# A Designed Minibinder Against a DUF3859 Domain-Containing Protein

The target was a DUF3859 domain-containing protein from *Cypionkella* sp., possibly shown as a single domain. The binder was a minibinder of 76 residues, built from five short helices.

Target sequence: MRKILIIALTVCSSLAAAGTTPAPQHSAQIAQLAAQVMCSPRITDRTTAAQISDGFINQAKALPKLRFDQQAVPAAIGVSFGVVFQPEHALAGVRNLTYRPNQAKPDVYYADIPAKPDRFNGFSFELPEELQIGLWRFESWQGDSLLYRAEFQVVPADSLPQLVAQCQGMS

Starting binder sequence: MTKAELEARVDALSEPERRELQARFRALMEEVARENDVDYAWLLSRFAGQMNSILVLSDEEMRAYIERRIEALRRR

A model of the two together, with the target as the first chain:
């Protein structure tokens, strides 16, 4: 009973955060999309040449298996977050926008997105200056057509201490 | 360079200029990865969603930023 209540308290903390963050949205050109938080792999983790990044849009198969379906992100080194998605077909000339707190204009980069394998677009916290608390938004566009939009709330690290400990205790 | 100066330079970039600077940044990543005995594809996978402000840095500043991220990754 009390262990279930403890889980419910954790859910209440998530509900408070989720009450301000809209669910991700995507067009019909995207088959599936999930907003996720994960621990960034270390340089000492085994990585193969088959885990190839296509510029700034990664293959989702290169991500760790342990990922959390949530939009609250602790501002901590070793944490990554973003969208894992399946395009319906290859997408050429995709304009990718990253809106960060305290920045009037988004970061912009262009990529072609193959239909397969599943893709990842996000951010990895590796340097202290990257730990910007507030609303982060990832958008991708083809011409004037929105492909997807996903928002994340980056919160103080001590707001999600279990996730931070998991990501930093793995060193 | 100040934050305002960086933002003004980023704002001045055209789409073709951004693509060219993206290609330059990737070329520097490959060179720095080789110099530091790090797999390039692995390093590139850690730069998803990069900040525009990196693209307006000098080659020396870009190299330093890449080296700082490699060093940070090695400490974890």
């Amino acid at each position: 009973m009390r262990k279930i209540l403890i889980i419910a308290l954790t859910v209440c903390s998530s509900l408070a955060a989720a009450g301000t963050t809209p669910a991700p949205q995507h067009s019909a050109q995207i088959a599936q999309l999930a907003a996720q938080v994960m621990c960034s792999p270390r340089i000492t983790d085994r990585t193969t040449a088959a885990q190839i990044s296509d510029g700034f849009i990664n293959q989702a198969k290169a991500l760790p298996k342990l990922r959390f379906d949530q939009q609250a992100v602790p501002a901590a080194i070793g944490v990554s977050f973003g969208v894992v998605f399946q395009p319906e077909h290859a997408l050429a000339g995709v304009r990718n926008l990253t809106y960060r707190p305290n920045q009037a204009k988004p970061d912009v980069y262009y990529a072609d997105i193959p239909a397969k394998p599943d893709r990842f677009n996000g951010f990895s916290f590796e340097l202290p200056e990257e730990l910007q608390i507030g609303l982060w938004r990832f958008e991708s566009w083809q011409g004037d057509s929105l492909l997807y939009r996903a928002e994340f709330q980056v919160v103080p690290a001590d707001s999600l201490p279990q996730l931070v400990a998991q990501c930093q205790g793995m060193s | 360079m100040t934050k305002a100066e960086l933002e003004a330079r980023v704002d001045a970039l055209s789409e073709p200029e951004r693509r060219e600077l993206q290609a330059r940044f990737r070329a520097l990543m490959e060179e720095v990865a080789r110099e530091n005995d790090v797999d390039y594809a692995w390093l590139l996978s850690r730069f998803a969603g990069q900040m525009n402000s990196i693209l307006v840095l000098s080659d020396e500043e870009m190299r330093a930023y890449i080296e700082r991220r490699i060093e940070a990754l090695r400490r974890r």

The structures and effects described here were computed, not measured; they are likely, but remain unverified.

The modelled site on the target combined charged, aromatic and greasy surfaces. One loop offered P41, R42 and I43. A second loop carried K105 and led into a strand with D107, V108, Y109 and Y110. A third region held an acidic cluster, E126, E129 and E130, with L127 in its midst. In the starting design, binder helices 1 and 2 lay over K105 and the two tyrosines, W42 of helix 3 sat against R42 and I43, and helix 5 ran along the acidic cluster. Each variant below was compared with the working design, meaning the best design up to that point.

1. The mutation R69V, in binder helix 5, yielded a binder predicted to grip the target about as firmly as the working design, which was therefore kept. R69 had packed on target E126 and L127 and formed a salt bridge with E130. V69 kept only the contact with L127. Valine cannot pair with an acid, but it is hydrophobic, and its fit against the target's leucine may have made up for the lost charge pairing.

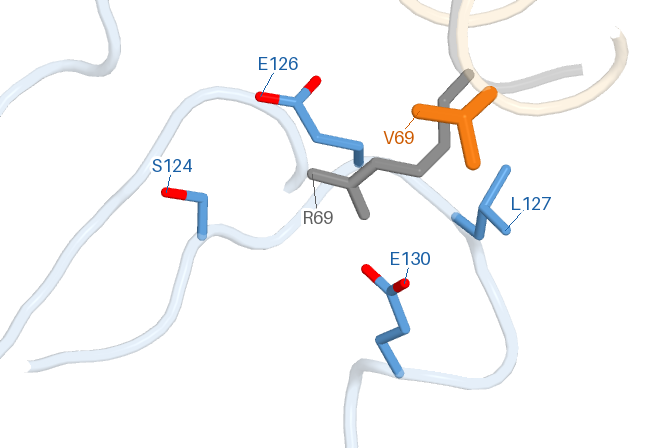
Close-up of R69V, with the old side chain in gray, the new one in orange and target residues S124, E126, L127 and E130 in blue. Throughout, dashed lines are the polar contacts of just the one model drawn; the discussion ignores those that don't recur across predictions.

2. With D11A in place, in binder helix 1, the binder was predicted to underperform the working design, which stayed as it was. D11 had packed on target K105 and formed a salt bridge with it. The model could not place A11 with confidence. Alanine has no charge to offer a lysine, so the loss of that pairing is the likely reason for the weaker prediction.

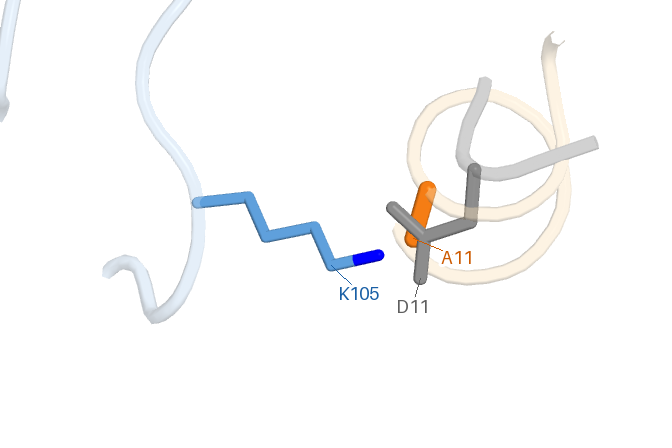
Close-up of D11A beside target residue K105.

3. In the event of E15K/F25W, both in binder helix 2, affinity for the target would probably decrease, and by a large margin; the working design was retained. E15 had packed on target Y110, while F25 had made no steady contact with the target. Neither new side chain was placed with confidence. E15K reversed a charge at the interface, which may have contributed, but the two mutations came together and their shares cannot be separated.

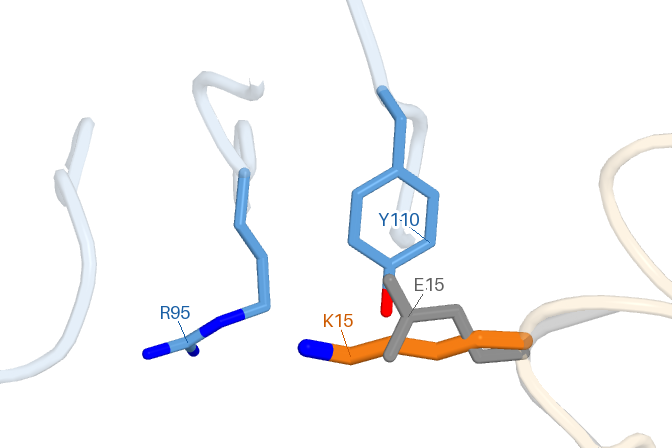
Close-up of E15K, laid onto the earlier design's pose, with target residues R95 and Y110.

4. For binding to the target, N52S/R76L was predicted to be beneficial, and the double variant became the working design. N52, in binder helix 4, had packed on target D107 and bonded with its side chain to the backbone of P106 and V108, and with its own backbone to D107. S52 kept the packing and the hydrogen bond to V108's backbone. R76, in the C-terminal loop, had a salt bridge with target E126 and hydrogen bonds to P41 and R42, but it also lay close to R42, a like charge. L76 kept only its packing on G78. Relief of that repulsion may have helped, though the gain belongs to the pair.

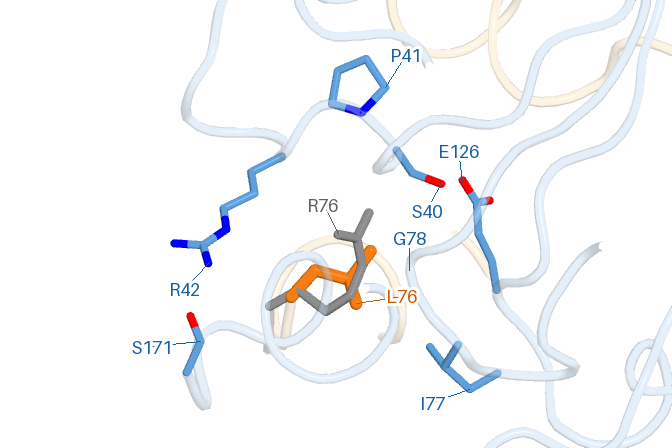
Close-up of R76L, with target residues S40, P41, R42, I77, G78, E126 and S171.

5. The W42F/A48T variant was predicted to bind more strongly than the working design, and it was carried forward. W42, in binder helix 3, had packed on target R42 and I43; F42 packed on both and also reached P41 and Q51. In the loop that follows, A48 had only grazed the target, whereas T48 packed on Y109. Phenylalanine is smaller than tryptophan but still aromatic and hydrophobic, which suits this partly greasy patch. Either mutation, or both, could account for the predicted gain.

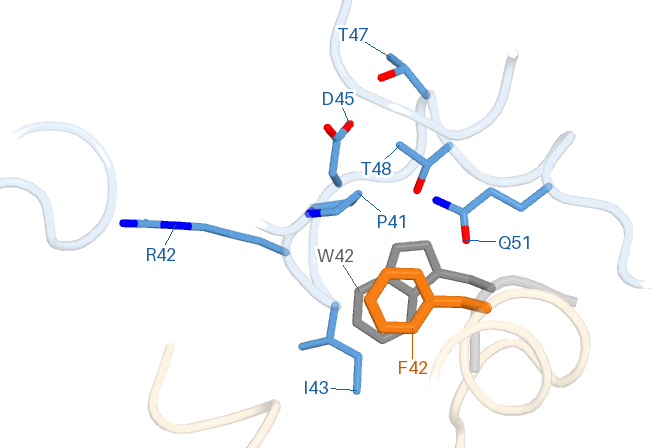
Close-up of W42F, with target residues P41, R42, I43, D45, T47, T48 and Q51.

6. Under R68A/R74N, both in binder helix 5, predicted affinity for the target went down sharply, and the working design was unchanged. R68 had packed on target L127 and formed a salt bridge with E129; A68 made only slight contact with L127. R74 had packed on I43, and N74 scarcely met it. The lost charge pairing with E129 is a plausible cause, but the weakened contact at I43 may have added to it.

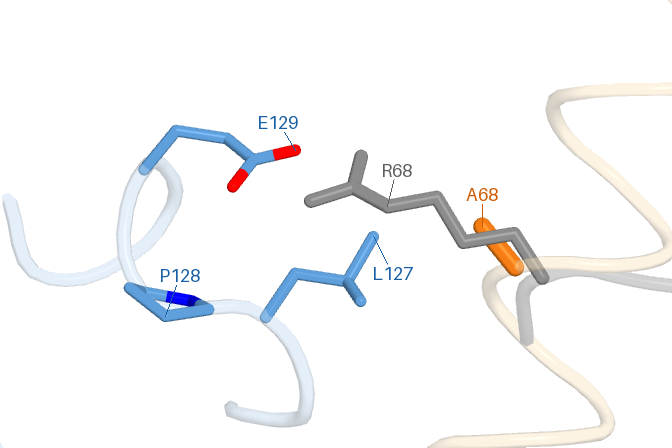
Close-up of R68A, with target residues L127, P128 and E129.

7. The double mutation F25K/A72M yielded a binder predicted to grip the target less firmly than the working design, which was kept. Position 25, in binder helix 2, had no steady contact with the target before or after. In helix 5, A72 had only skimmed target E126 and L127, while M72 packed on L127. The binder's S53 also gained a hydrogen bond to D107. These contacts do not explain the poorer prediction.

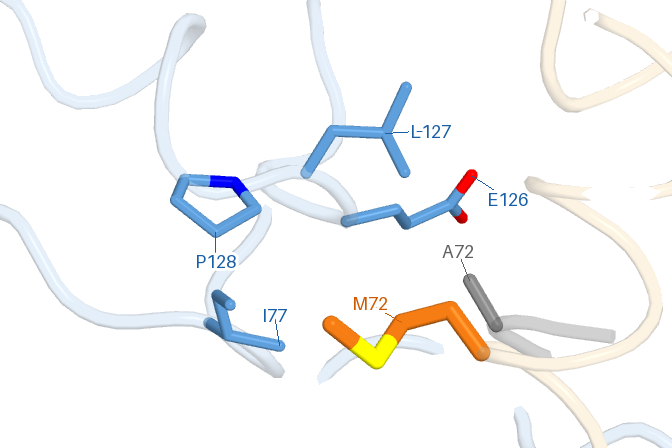
Close-up of A72M, with target residues I77, E126, L127 and P128.

8. With D11A in place, now tried in the improved background, the binder was again predicted to underperform the working design, which was not replaced. D11 had retained its packing and salt bridge with target K105; A11 left only a faint contact there. Elsewhere the binder's R46 exchanged a hydrogen bond to the backbone of P41 for one to S80, and T48 gained one to the backbone of G122. As before, the missing negative charge opposite K105 is the simplest explanation.

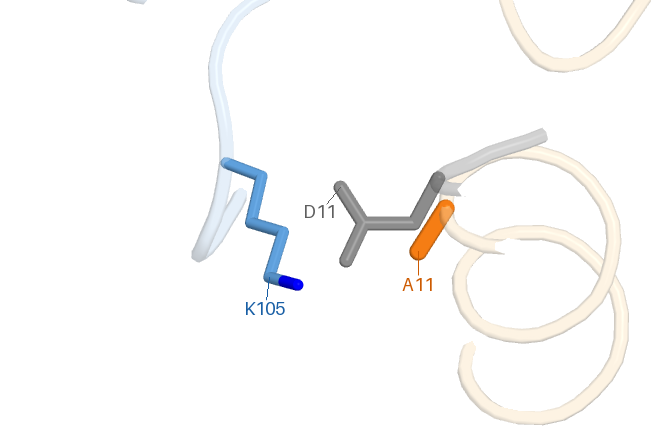
Close-up of D11A, in the later background, beside target residue K105.

9. In the event of R69N, in binder helix 5, affinity for the target would probably decrease greatly, so the mutation was not adopted. In this background R69 formed salt bridges with both E126 and E130 of the target and packed on L127. N69 could not be placed with confidence. Asparagine is polar but uncharged, so it offers neither arginine's charge to the acids nor valine's hydrophobic surface to L127, which may be why it fared worse than R69V had.

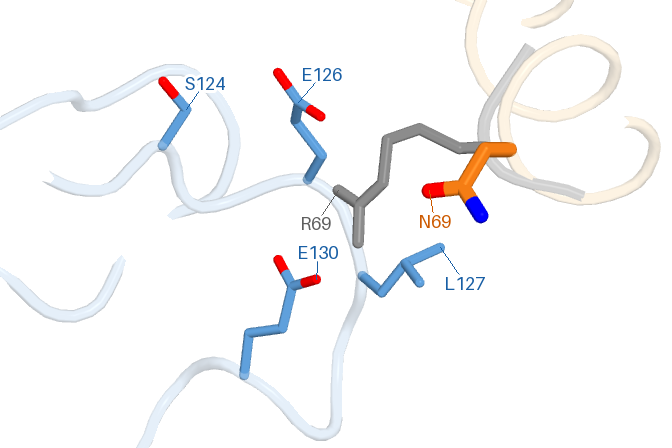
Close-up of R69N, laid onto the earlier design's pose, with target residues S124, E126, L127 and E130.

10. For binding to the target, R18A/R69K was predicted to be beneficial, and the pair entered the working design. R18, in binder helix 2, had packed on target V108 and Y110; A18 kept the contact with Y110 alone. In helix 5, K69 preserved the salt bridges with E126 and E130 and the packing on L127, and it packed on E126 as well. The binder's S53 gained hydrogen bonds to D107. Lysine keeps the positive charge that suits the two acids, but the gain cannot be assigned to either mutation.

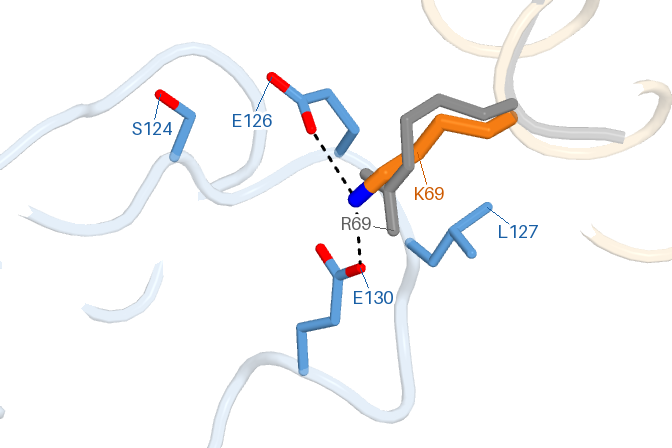
Close-up of R69K, with target residues S124, E126, L127 and E130.

11. The R46L/R74E variant was predicted to bind far less strongly than the working design, which remained in place. R46, in binder helix 3, had formed a salt bridge with target E126, packed on it, and hydrogen-bonded to the backbone of P41; L46 hardly touched E126. In helix 5, R74 had packed on I43, and E74 kept only a trace of that contact. Leucine cannot replace arginine's pairing with an acid, a likely part of the loss, although the charge reversal at position 74 may also have counted.

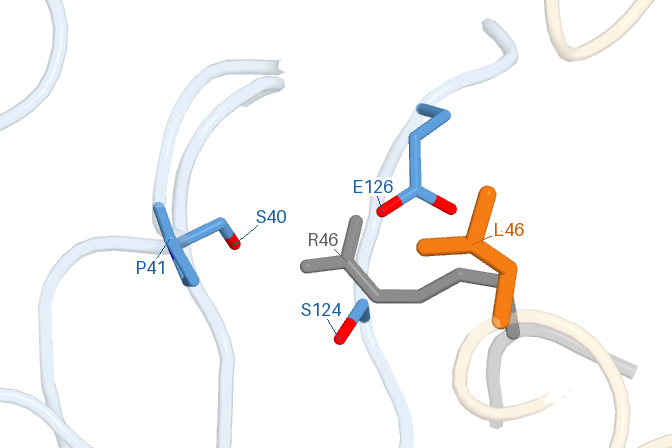
Close-up of R46L, with target residues S40, P41, S124 and E126.

12. Under R46Y/T48N, predicted affinity for the target went down, and the working design was kept. Y46 still hydrogen-bonded to the backbone of target P41 and packed on E126, and it added S124, but the salt bridge with E126 was gone. In the neighboring loop, N48 kept T48's packing on Y109 and gained hydrogen bonds to N58 and to the backbone of F56. The prediction worsened despite these additions, perhaps because tyrosine carries no charge to pair with E126. The contribution of T48N remains unknown.

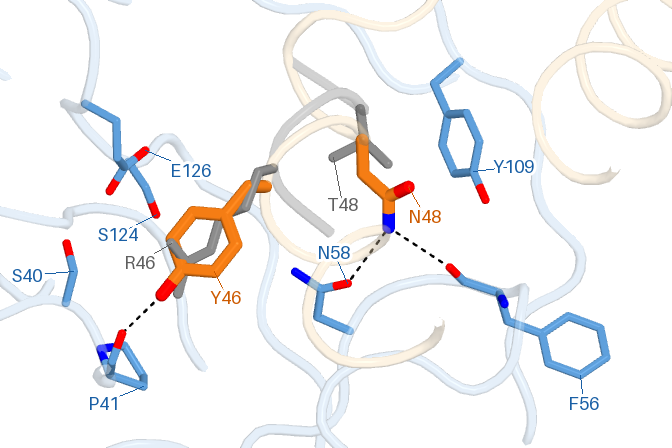
Close-up of R46Y and T48N, with target residues S40, P41, F56, N58, Y109, S124 and E126.

13. The double mutation Q22R/L44E yielded a binder predicted to grip the target far less firmly than the working design, which was retained. Q22, in binder helix 2, had packed on target Y109 and hydrogen-bonded to the backbone of Y110; R22 packed only on Y110. At position 44, in helix 3, both side chains merely brushed G55. Nearby, D11 lost its salt bridge with K105, and E15 and A18 lost their packing on Y110. This wider loss of contact fits the weaker prediction, but it cannot be traced to one mutation.

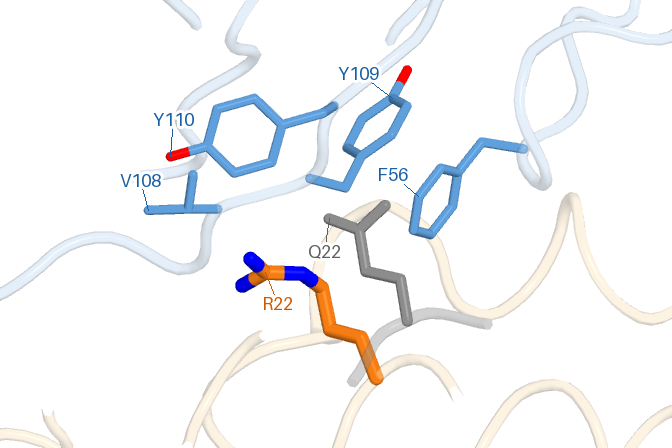
Close-up of Q22R, with target residues F56, V108, Y109 and Y110.

14. With E15K/A72L in place, the binder was predicted to underperform the working design by a wide margin, and the pair was dropped. K15, in binder helix 2, still packed on target Y110, as E15 had. In helix 5, A72 had packed on E126, while L72 packed on L127 instead. The listed contacts were thus largely preserved. The reversed charge at position 15 may have been unfavorable, but the contacts alone do not settle the matter.

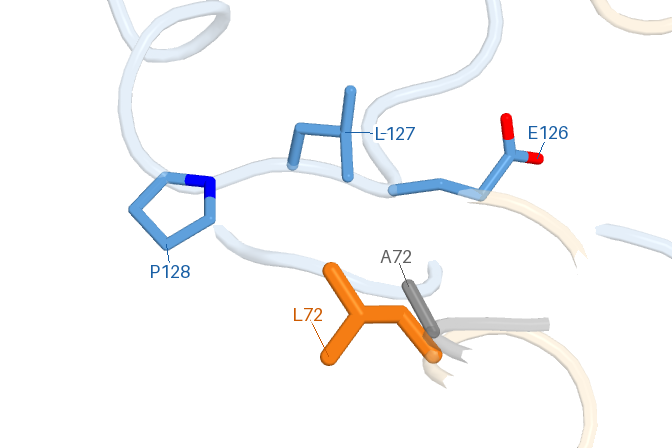
Close-up of A72L, with target residues E126, L127 and P128.

15. In the event of R26E, in binder helix 2, affinity for the target would probably increase, and the mutation was carried forward. R26 had lain at the margin of the interface, just touching target D54; E26 just touched Y109 instead. The binder's L73 also gained packing on I43. Because an arginine near an aspartate would ordinarily seem favorable, the contacts do not readily explain the predicted gain. As a single mutation, however, R26E can be credited with it.

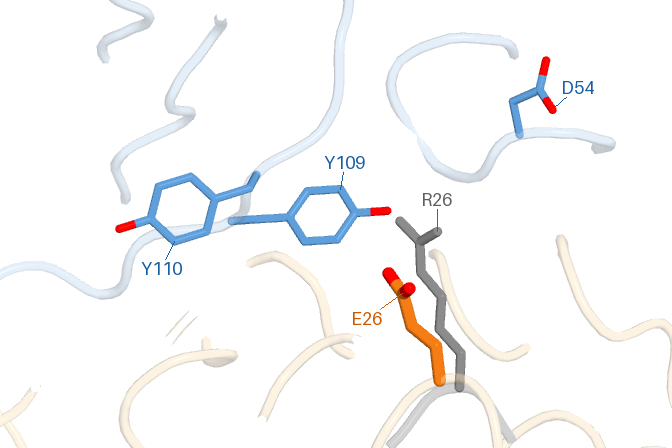
Close-up of R26E, with target residues D54, Y109 and Y110.

16. For binding to the target, A4E/L73I was predicted to be about neutral, and the working design was left unchanged. Position 4, in binder helix 1, made no steady contact with the target with either residue. In helix 5, I73 packed on target I43 and E126, just as L73 had. Leucine and isoleucine are similar in size and equally hydrophobic, which probably accounts for the even result.

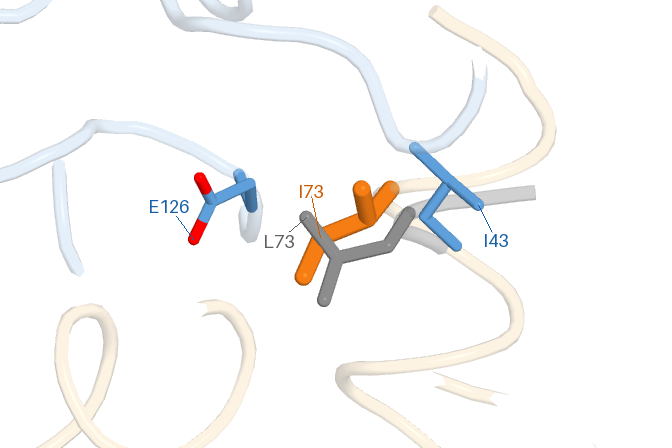
Close-up of L73I, from the variant with A4E, with target residues I43 and E126.

17. The A12Q/L73I variant was predicted to bind about as strongly as the working design, which again stood. Position 12, in binder helix 1, had no steady contact with the target before or after the change. I73 once more packed on target I43 and E126 in the manner of L73. With a different companion mutation, the exchange of one branched hydrophobic side chain for another again appeared to be tolerated.

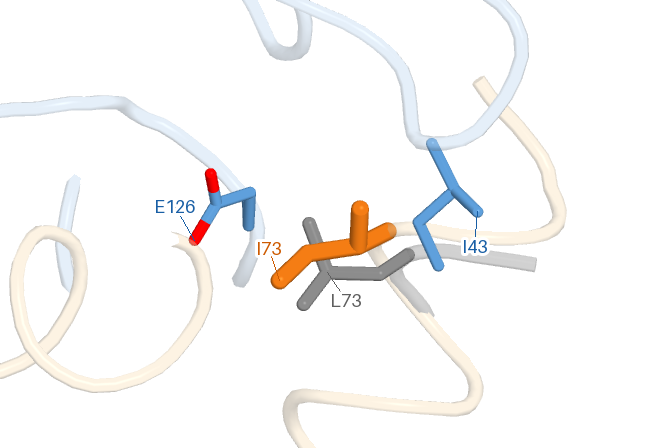
Close-up of L73I, from the variant with A12Q, with target residues I43 and E126.

18. Under E26D/K69E, predicted affinity for the target went down steeply, and the working design was kept. E26, in binder helix 2, had only grazed target Y109, whereas K69, in helix 5, had formed salt bridges with E126 and E130 and packed on L127. Neither replacement was placed with confidence. E69 would bring a negative charge toward two acids, so repulsion is a likely cause, though E26D was not tested apart from it.

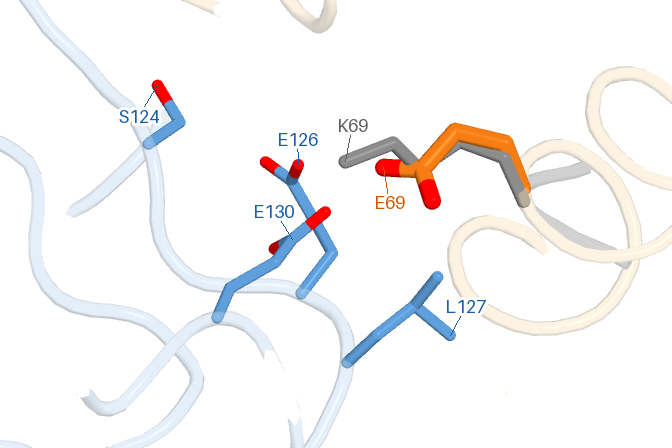
Close-up of K69E, laid onto the earlier design's pose, with target residues S124, E126, L127 and E130.

The best design overall was the one that carried R26E, together with N52S, R76L, W42F, A48T, R18A and R69K. It was predicted to bind far more strongly than the starting design.

Final binder sequence: MTKAELEARVDALSEPEARELQARFEALMEEVARENDVDYAFLLSRFTGQMSSILVLSDEEMRAYIERKIEALRRL

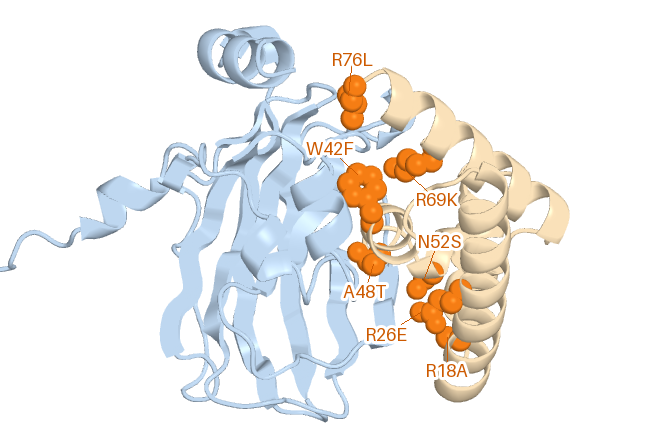
The whole final complex, with the target in pale blue, the binder in pale orange and the side chains that differ from the start shown as orange spheres.

What this target wants from a binder, so far as the predictions show, is first of all complementary charge. Its acidic cluster favors basic side chains at binder positions 46, 68 and 69, where the final design set R46 against E126, R68 against E129, and K69 against E126 and E130. Position 69 was the most fully explored. Lysine appeared in a favored pair, asparagine alone was strongly disfavored, and glutamate appeared in a strongly disfavored pair. Valine was tolerated in the starting design, so a hydrophobic residue may sometimes serve there. Across the interface the need is reversed: target K105 favors an acid at position 11, and D11A was predicted to be harmful in both backgrounds.

Around target I43, the predictions favor hydrophobic side chains. F42 suited the patch formed by P41, R42 and I43, and position 73 seemed to accept either leucine or isoleucine. R74 also packed on I43, and both variants that replaced it were predicted to fare much worse, though always alongside the loss of another arginine.

Near the target's tyrosines, the final design set E15, A18 and Q22 against Y110, and T48 against Y109. Lysine at position 15 is best avoided, since both variants that contained it were strongly disfavored, if never in isolation. Close by, S52 and S53 supplied small polar groups that bonded with D107.

Two cautions remain. Added contact did not guarantee a better prediction: methionine and leucine at position 72 both packed on L127, yet both came in disfavored pairs. And the predicted benefit of R26E, at the edge of the interface, suggests that a change can matter without an evident explanation in its contacts. The predictions therefore favor keeping the matched charges and the hydrophobic contacts at I43, and testing marginal positions one at a time.